# Substitutions in a nanobody against a Lentisphaeria response regulator

The target is a response regulator from a Lentisphaeria bacterium.

Target sequence: MDVVIVDDALLIQMHLKSFFKNVMKYNVVATGNDGIAAVELYKDFKPDLLTLDLSMPNKNGTDALREILEFDPKARVIICSAITDANKITETLNMGACCYIKKPLIFSDPEYILQIKEDIAEALED

Starting nanobody (VHH), numbered sequentially rather than by an antibody scheme: QVQLVESGGGLVQAGGSLRLSCAASRSLRSMRAIGWYRQAPGKQRELVADIFGIVFENYADSVKGRFTIARDNAKNTAYLQMNSLKPEDTAVYYCNAGLRRNEGEQLWGQGTQVTVSS

This is the structural model for those sequences.
């Protein structure tokens, strides 16, 4: 499983890299820090997963999500965001995001890690 | 084809409680999210609550603290417990689900009427 991580916060990128590498045993092939990078990295790498922050400079994550899904309707995009507005969360899921993970990432809690791992595994099932 | 069947609506006094059920004909795990919308006369359909993933529940601000959503994967059923009901909660409540890898298609139940009298 190849993963692209897109978030403008370096600490979030580091936490997600560690999670995918050590917990999921996935290969992180690239990272990006804005919505333009999200679209370009998806097109370049065609990863099995792309994680996407919603609040980014240059192109917001909602616009990036739309462009990625227009390019590849089968794209597996996981939203990882601090936004807790219910309508915004539901909007991204209805657009075709396969999963939504709320920040903060509580990777110090083993039960939380297991739940996130199961959510991602279910999102990858056909 | 996936079907959603709602039940549990009715007439209740303000301050009362109702529990809505949505039975799905397919595993809840095959869905990105499952939840509830409502539509009052003359208003747009609005999100009430949904569940996505194992750990995440979503509530409209107008129902936080009063409504609770839950899912039972063994019974393929989502529940909406509605407490401290107010007349403004009067609406038709619709179950909604999005299937994984279904590009923008949402499935809707038939709706169940909830009427809260003052």

Nothing here is measured; every structure and outcome is a computed prediction.

## The nanobody's three loops

Q: In step 1, how would R101E change the binder's engagement with the target?

A: It weakens predicted engagement. The substitution reverses a charge in CDR3, but neither version is placed reliably on the target, so contacts cannot explain the loss. The starting design remains the reference, the best design so far and the basis for the next step.

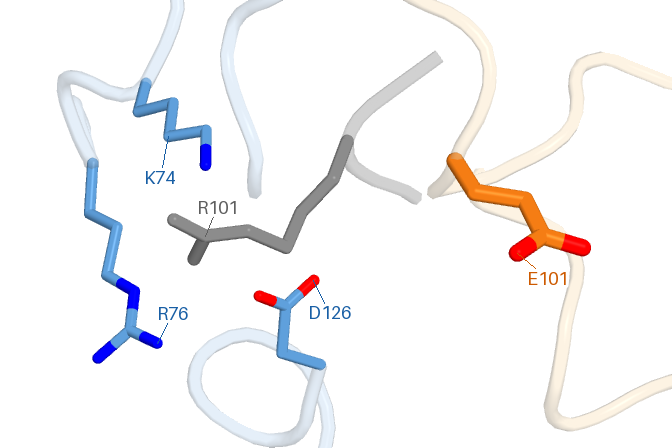
R101E is shown with target Lys74, Arg76 and Asp126, with the old side chain gray, the new one orange and target residues blue. Only one of the repeated predictions is pictured each time, with dashes for its possible hydrogen bonds; the discussion ignores those that don't recur across predictions.

Q: In step 2, is F52L harmful or helpful?

A: Harmful, by prediction. Leucine keeps this CDR2 position hydrophobic while removing its aromatic ring. The binding geometry is uncertain before and after, leaving the cause open, and the reference stands.

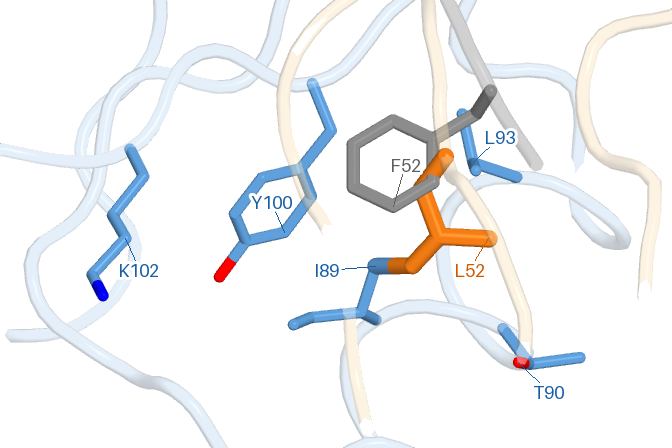
F52L is shown with target Ile89, Thr90, Leu93, Tyr100 and Lys102.

Q: In step 3, what is the net effect on binding of R32S?

A: A net loss in predicted binding. A long, positive CDR1 side chain becomes short and neutral, again with no dependable structure to interpret. The binder keeps Arg32.

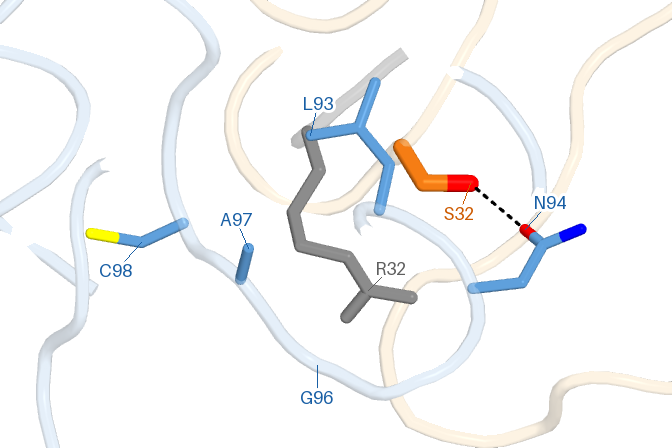
R32S is shown with target Leu93, Asn94, Gly96, Ala97 and Cys98.

Q: In step 4, how would I54R and E103P together change engagement?

A: They strengthen predicted engagement, and a credible binding arrangement emerges. In CDR2, binder Arg54 lies against target Glu122, forming a salt bridge and a hydrogen bond from its own backbone. In CDR3, binder Pro103 rests on target Gly96.

Adding a positive charge and removing a negative one plausibly suits this acidic surface, though neither substitution can be credited alone. Both enter the reference.

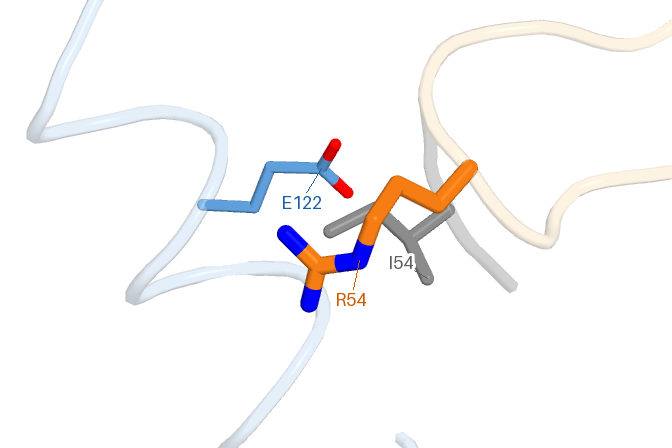
I54R is shown with target Glu122, with the old binder laid onto the new pose.

Q: In step 5, is the combination of G53S, G98I and R101G harmful or helpful?

A: Helpful, the prediction suggests. Binder Gly53 only grazes target Glu122, whereas Ser53 hydrogen-bonds to target Asp119. Binder Ile98 supplies a hydrophobic side chain against target Leu93 and Asn94, where glycine has no lasting contact. Binder Arg101 also lacks a steady partner, and its replacement just brushes target Asp126.

The binder shifts as well. Its Arg29 gains a salt bridge with target Glu122, and its Arg32 bonds to the backbone of target Gly96. Binder Arg54 loses its packing and backbone bond with Glu122, and binder Phe56 leaves target Ile89. The gain belongs to the group, and all three substitutions carry forward.

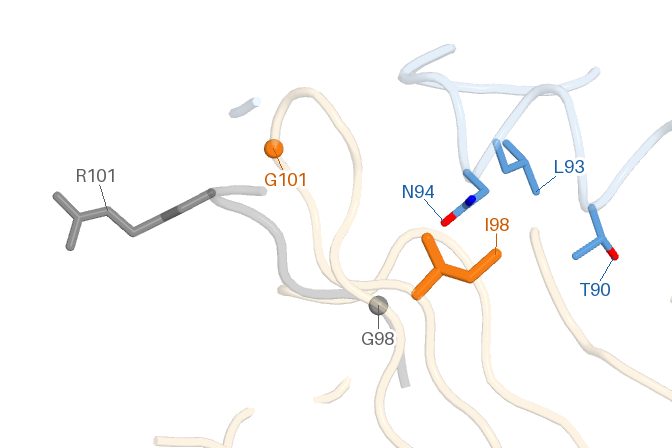
G98I and R101G are shown with target Thr90, Leu93 and Asn94.

## Along the target's C-terminal region

Q: In step 6, what is the net effect of altering the reference with F56Y?

A: A large net loss in predicted binding. Binder Phe56 sits against target Ile101, Lys102 and Ile116, while tyrosine retains only Lys102. Nearby, binder Ser53 trades its hydrogen bond to target Asp119 for one to the backbone of target Tyr100, and binder Arg54 rearranges its contacts. The added hydroxyl may fit poorly in this largely nonpolar spot and disturb the loop. Phe56 stays.

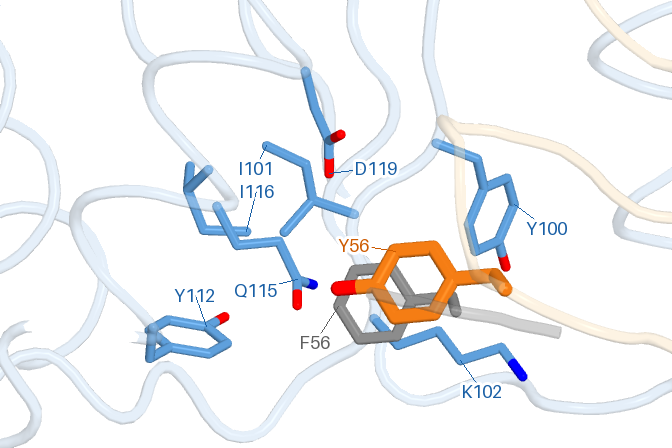
F56Y is shown with target residues including Tyr100, Ile101, Lys102, Ile116 and Asp119.

Q: In step 7, how would R100K change engagement?

A: It strengthens modelled engagement. Binder Arg100 forms salt bridges with target Glu122 and Asp126; lysine instead hydrogen-bonds to the target backbone at Glu122 and Glu125. Binder Arg32 also loses a salt bridge with Asp126.

Lysine's compact charged tip may suit the backbone carbonyls at the end of this helix, so giving up salt bridges need not be costly. Lys100 joins the reference.

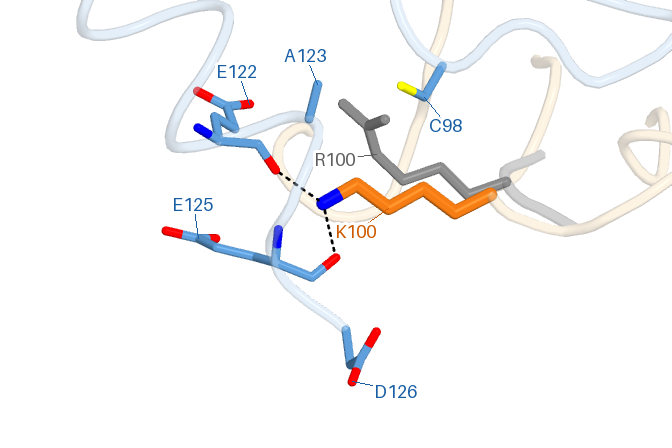
R100K is shown with target Cys98, Glu122, Ala123, Glu125 and Asp126.

## CDR1 and the neighbouring CDR2

Q: In step 8, is R32L harmful or helpful?

A: Very harmful, by prediction. Binder Arg32 lies along the target loop of Gly96, Ala97 and Cys98 and hydrogen-bonds to the Gly96 backbone. Leucine's side chain cannot donate that bond, which may be why the variant has no reliable placement. The reference is unchanged.

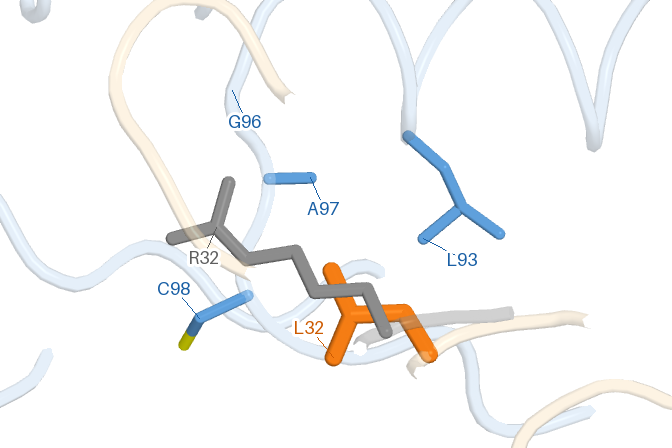
R32L is shown with target Leu93, Gly96, Ala97 and Cys98.

Q: In step 9, what is the net effect of R32Y?

A: A large net loss in computed binding. In place of arginine's loop contacts, binder Tyr32 meets target Leu93 and Tyr100 and bonds to the latter's backbone. The binder moves, gaining some contacts elsewhere, but its Leu47 leaves target Ala86 and its Asp50 loses a hydrogen bond to target Thr90. Simply offering a hydrogen-bond donor seems insufficient; arginine's reach or charge may matter too. Arg32 stays.

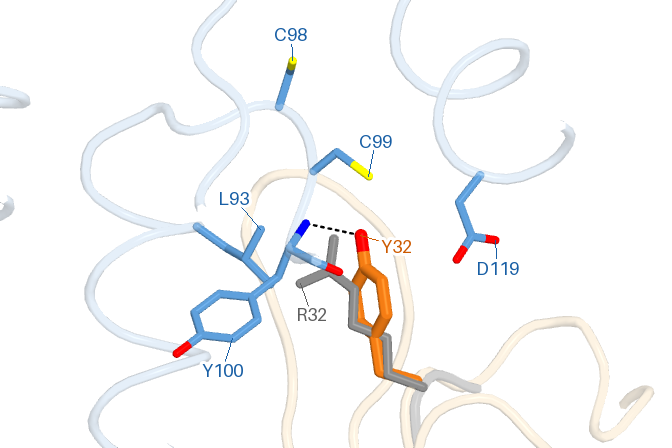
R32Y is shown with target Leu93, Cys98, Cys99, Tyr100 and Asp119, with the old binder laid onto the new pose.

Q: In step 10, how would L28Y with F56P change engagement?

A: The pair greatly weakens predicted engagement, leaving the binding geometry uncertain. Binder Leu28 has no persistent target contact, whereas binder Phe56 touches target Ile101, Lys102 and Ile116. Proline removes that aromatic surface and constrains the backbone, making it a plausible cause, but a contribution from Tyr28 cannot be excluded. Neither is kept.

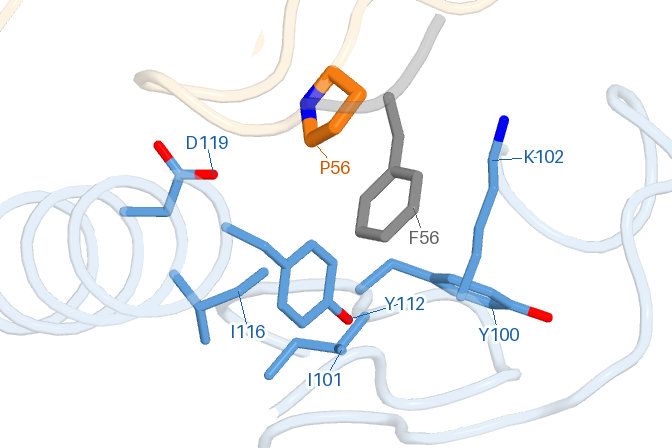
F56P is shown with target residues including Ile101, Lys102, Tyr112 and Ile116.

Q: In step 11, is R32H harmful or helpful?

A: Strongly harmful in the prediction, with no trustworthy arrangement of the complex. Histidine can hydrogen-bond, but it is shorter than arginine and mostly uncharged. It probably cannot reproduce arginine's contacts along target Gly96 to Cys98. The reference stands.

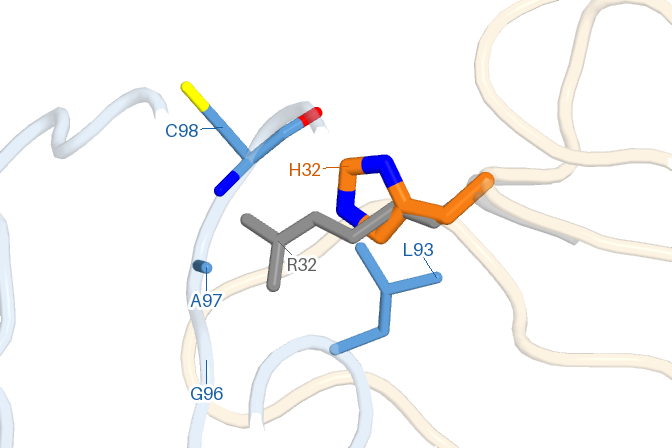
R32H is shown with target Leu93, Gly96, Ala97 and Cys98.

## The target's helices and the Gly96 loop

Q: In step 12, what is the net effect of F52I?

A: A net gain in predicted binding. Binder Phe52 spans target Ile89, Leu93, Tyr100 and Lys102, while isoleucine touches only Leu93. Binder Phe56, however, now picks up target Ile89 and Tyr100. Binder Arg54 trades packing on target Gln115 for Glu122, and binder Val55 leaves target Tyr112 and Ile116.

The smaller residue may make room for Phe56. Size is not a general rule, since leucine fares worse in step 2; either isoleucine's shape or the intervening substitutions could account for the difference. Ile52 enters the reference.

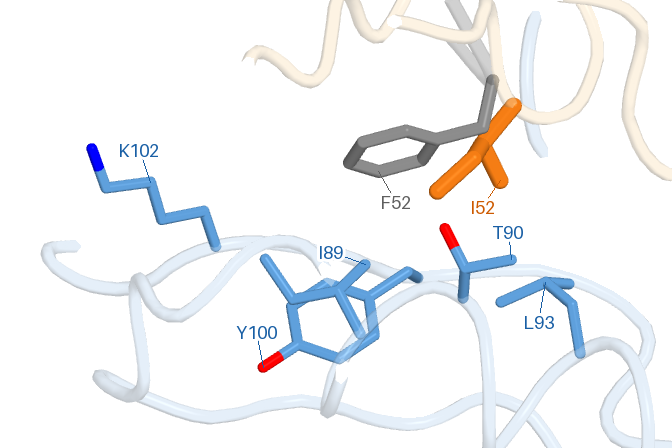
F52I is shown with target Ile89, Thr90, Leu93, Tyr100 and Lys102.

Q: In step 13, how would D50E with R54Y change engagement?

A: The pair sharply weakens modelled engagement, and the binder's position becomes uncertain. In the reference, binder Asp50 hydrogen-bonds to target Thr90, and binder Arg54 forms salt bridges with target Glu118 and Glu122. Glutamate may be too long for the first interaction, and tyrosine lacks the charge for the second. Their effects cannot be separated, and both are dropped.

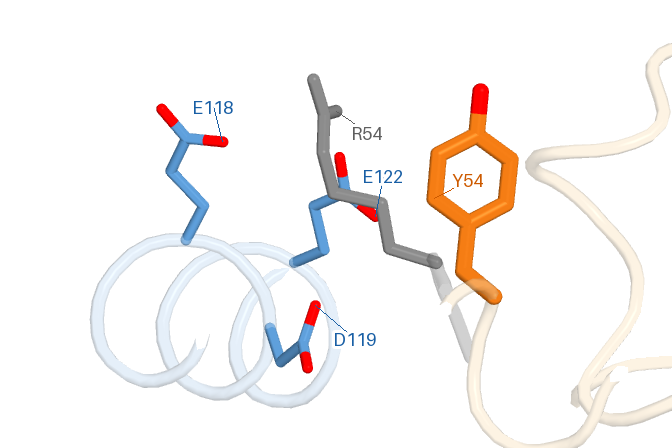
R54Y is shown with target Glu118, Asp119 and Glu122.

Q: In step 14, is R32A with V55T harmful or helpful?

A: Very harmful, as computed. Binder Arg32 bonds to the target backbone at Gly96 and Ala97, whereas alanine only skims target Leu93 and Cys98. Binder Thr55 gains a hydrogen bond to target Asp119, which valine scarcely reaches. Elsewhere, binder Asn58 loses its bond to target Thr90, and binder Pro103 leaves target Gly96. The new bond apparently cannot offset these losses, and the pair is not kept.

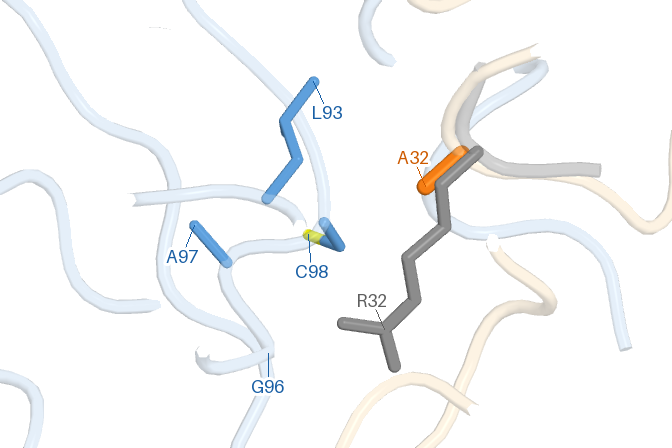
R32A is shown with target Leu93, Gly96, Ala97 and Cys98.

Q: In step 15, what is the net effect of S53I with F56L?

A: A large net loss in predicted binding, with no dependable placement. Binder Ser53 hydrogen-bonds to both the backbone and side chain of target Asp119, and binder Phe56 covers target Ile89, Tyr100 and Lys102. Replacing the small hydroxyl side chain with a bulky nonpolar one, removing the ring, or both could be responsible. The reference stands.

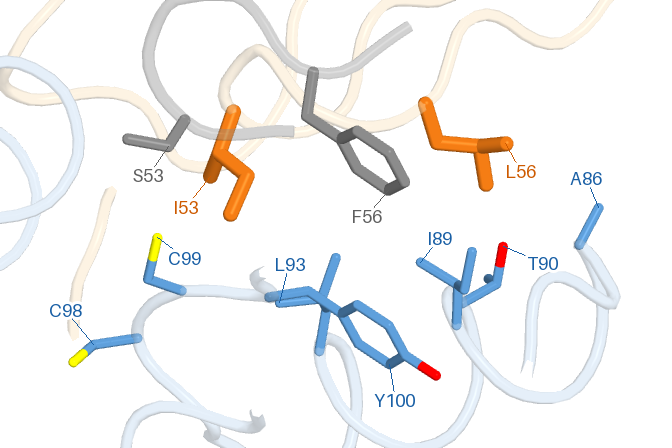
S53I and F56L are shown with target residues including Ile89, Thr90, Leu93 and Tyr100.

Q: In step 16, how would V55T alone change engagement?

A: It strengthens predicted engagement. Threonine resembles valine in shape but carries a hydroxyl, a good partner for a carboxylate. A glancing contact with target Asp119 becomes close packing, with hydrogen bonds from both the side chain and backbone of binder Thr55. Binder Ser53 also settles against Asp119, although binder Arg54 loses packing there and at target Glu118, and binder Arg32 loses its bond to target Ala97.

Thr55 carries forward. Because step 14 starts from the same reference, this result points to R32A as the source of that loss.

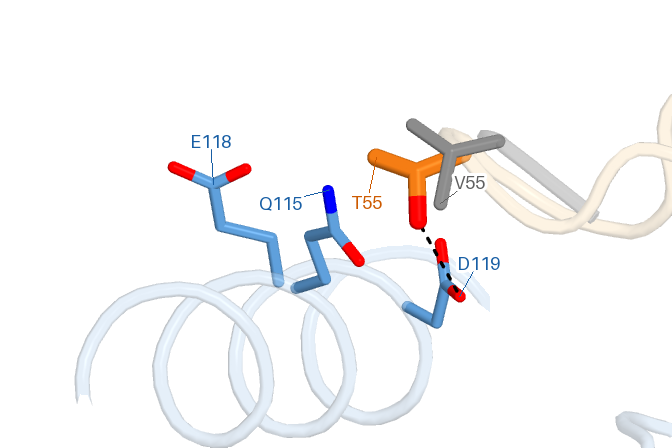
V55T is shown with target Gln115, Glu118 and Asp119.

Q: In step 17, is R32L harmful or helpful in the updated reference?

A: Very harmful, by prediction, as in step 8. Binder Arg32 still rests on target Gly96 and bonds to its backbone, and with leucine the complex again has no reliable geometry. The CDR2 changes do not appear to make arginine dispensable, so it stays.

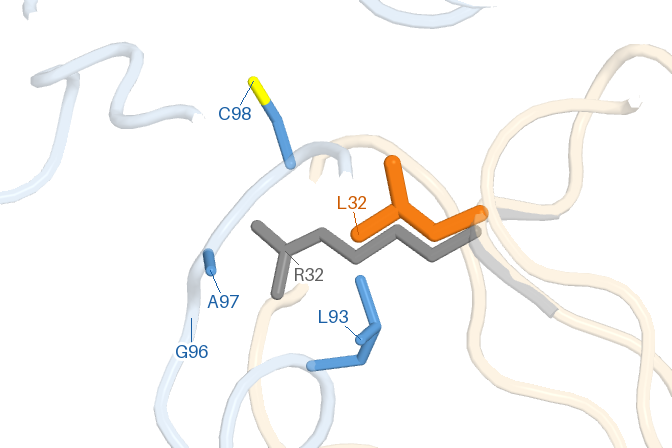
R32L is shown with target Leu93, Gly96, Ala97 and Cys98, with the variant laid onto the earlier design's pose.

## The whole interface

The best design is the reference from step 16, carrying F52I, G53S, I54R, V55T, G98I, R100K, R101G and E103P. It is predicted to bind far better than the start, with a confidently modelled interface.

Final sequence: QVQLVESGGGLVQAGGSLRLSCAASRSLRSMRAIGWYRQAPGKQRELVADIISRTFENYADSVKGRFTIARDNAKNTAYLQMNSLKPEDTAVYYCNAILKGNPGEQLWGQGTQVTVSS

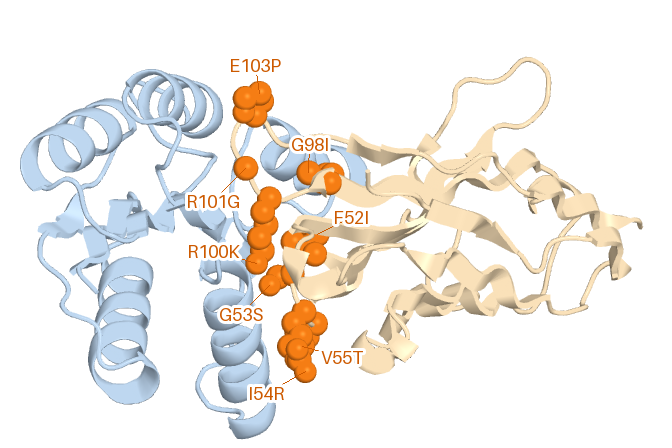
The final complex is shown with the target pale blue, the binder pale orange and side chains that differ from the start as orange spheres.

At the target's acidic C-terminal region, the predictions favor positive charges and small hydrogen-bond donors. Binder Arg54 and framework Arg71 pair with target Glu122, binder Arg29 pairs with target Glu125, and binder Lys100 reaches the backbone of both. Binder Ser53 and Thr55 engage target Asp119.

On the more hydrophobic face, they favor branched nonpolar side chains, binder Ile52 and Ile98, against target Leu93, with binder Phe56 across target Ile89, Tyr100 and Lys102. Around this patch, binder Leu47 rests on target Ala86 and Asn87, binder Asp50 and Asn58 bond to target Thr90, and binder Gln106 bonds to target Asn94. At the target's Gly96 loop, they favor arginine at binder position 32 over every alternative tried.

The predictions argue most directly against replacing binder Arg32 or adding a hydroxyl to binder Phe56. With less certainty, because those substitutions come in pairs, they also disfavor removing the Phe56 ring, lengthening Asp50, making position 53 bulky and nonpolar, or removing the charge at position 54.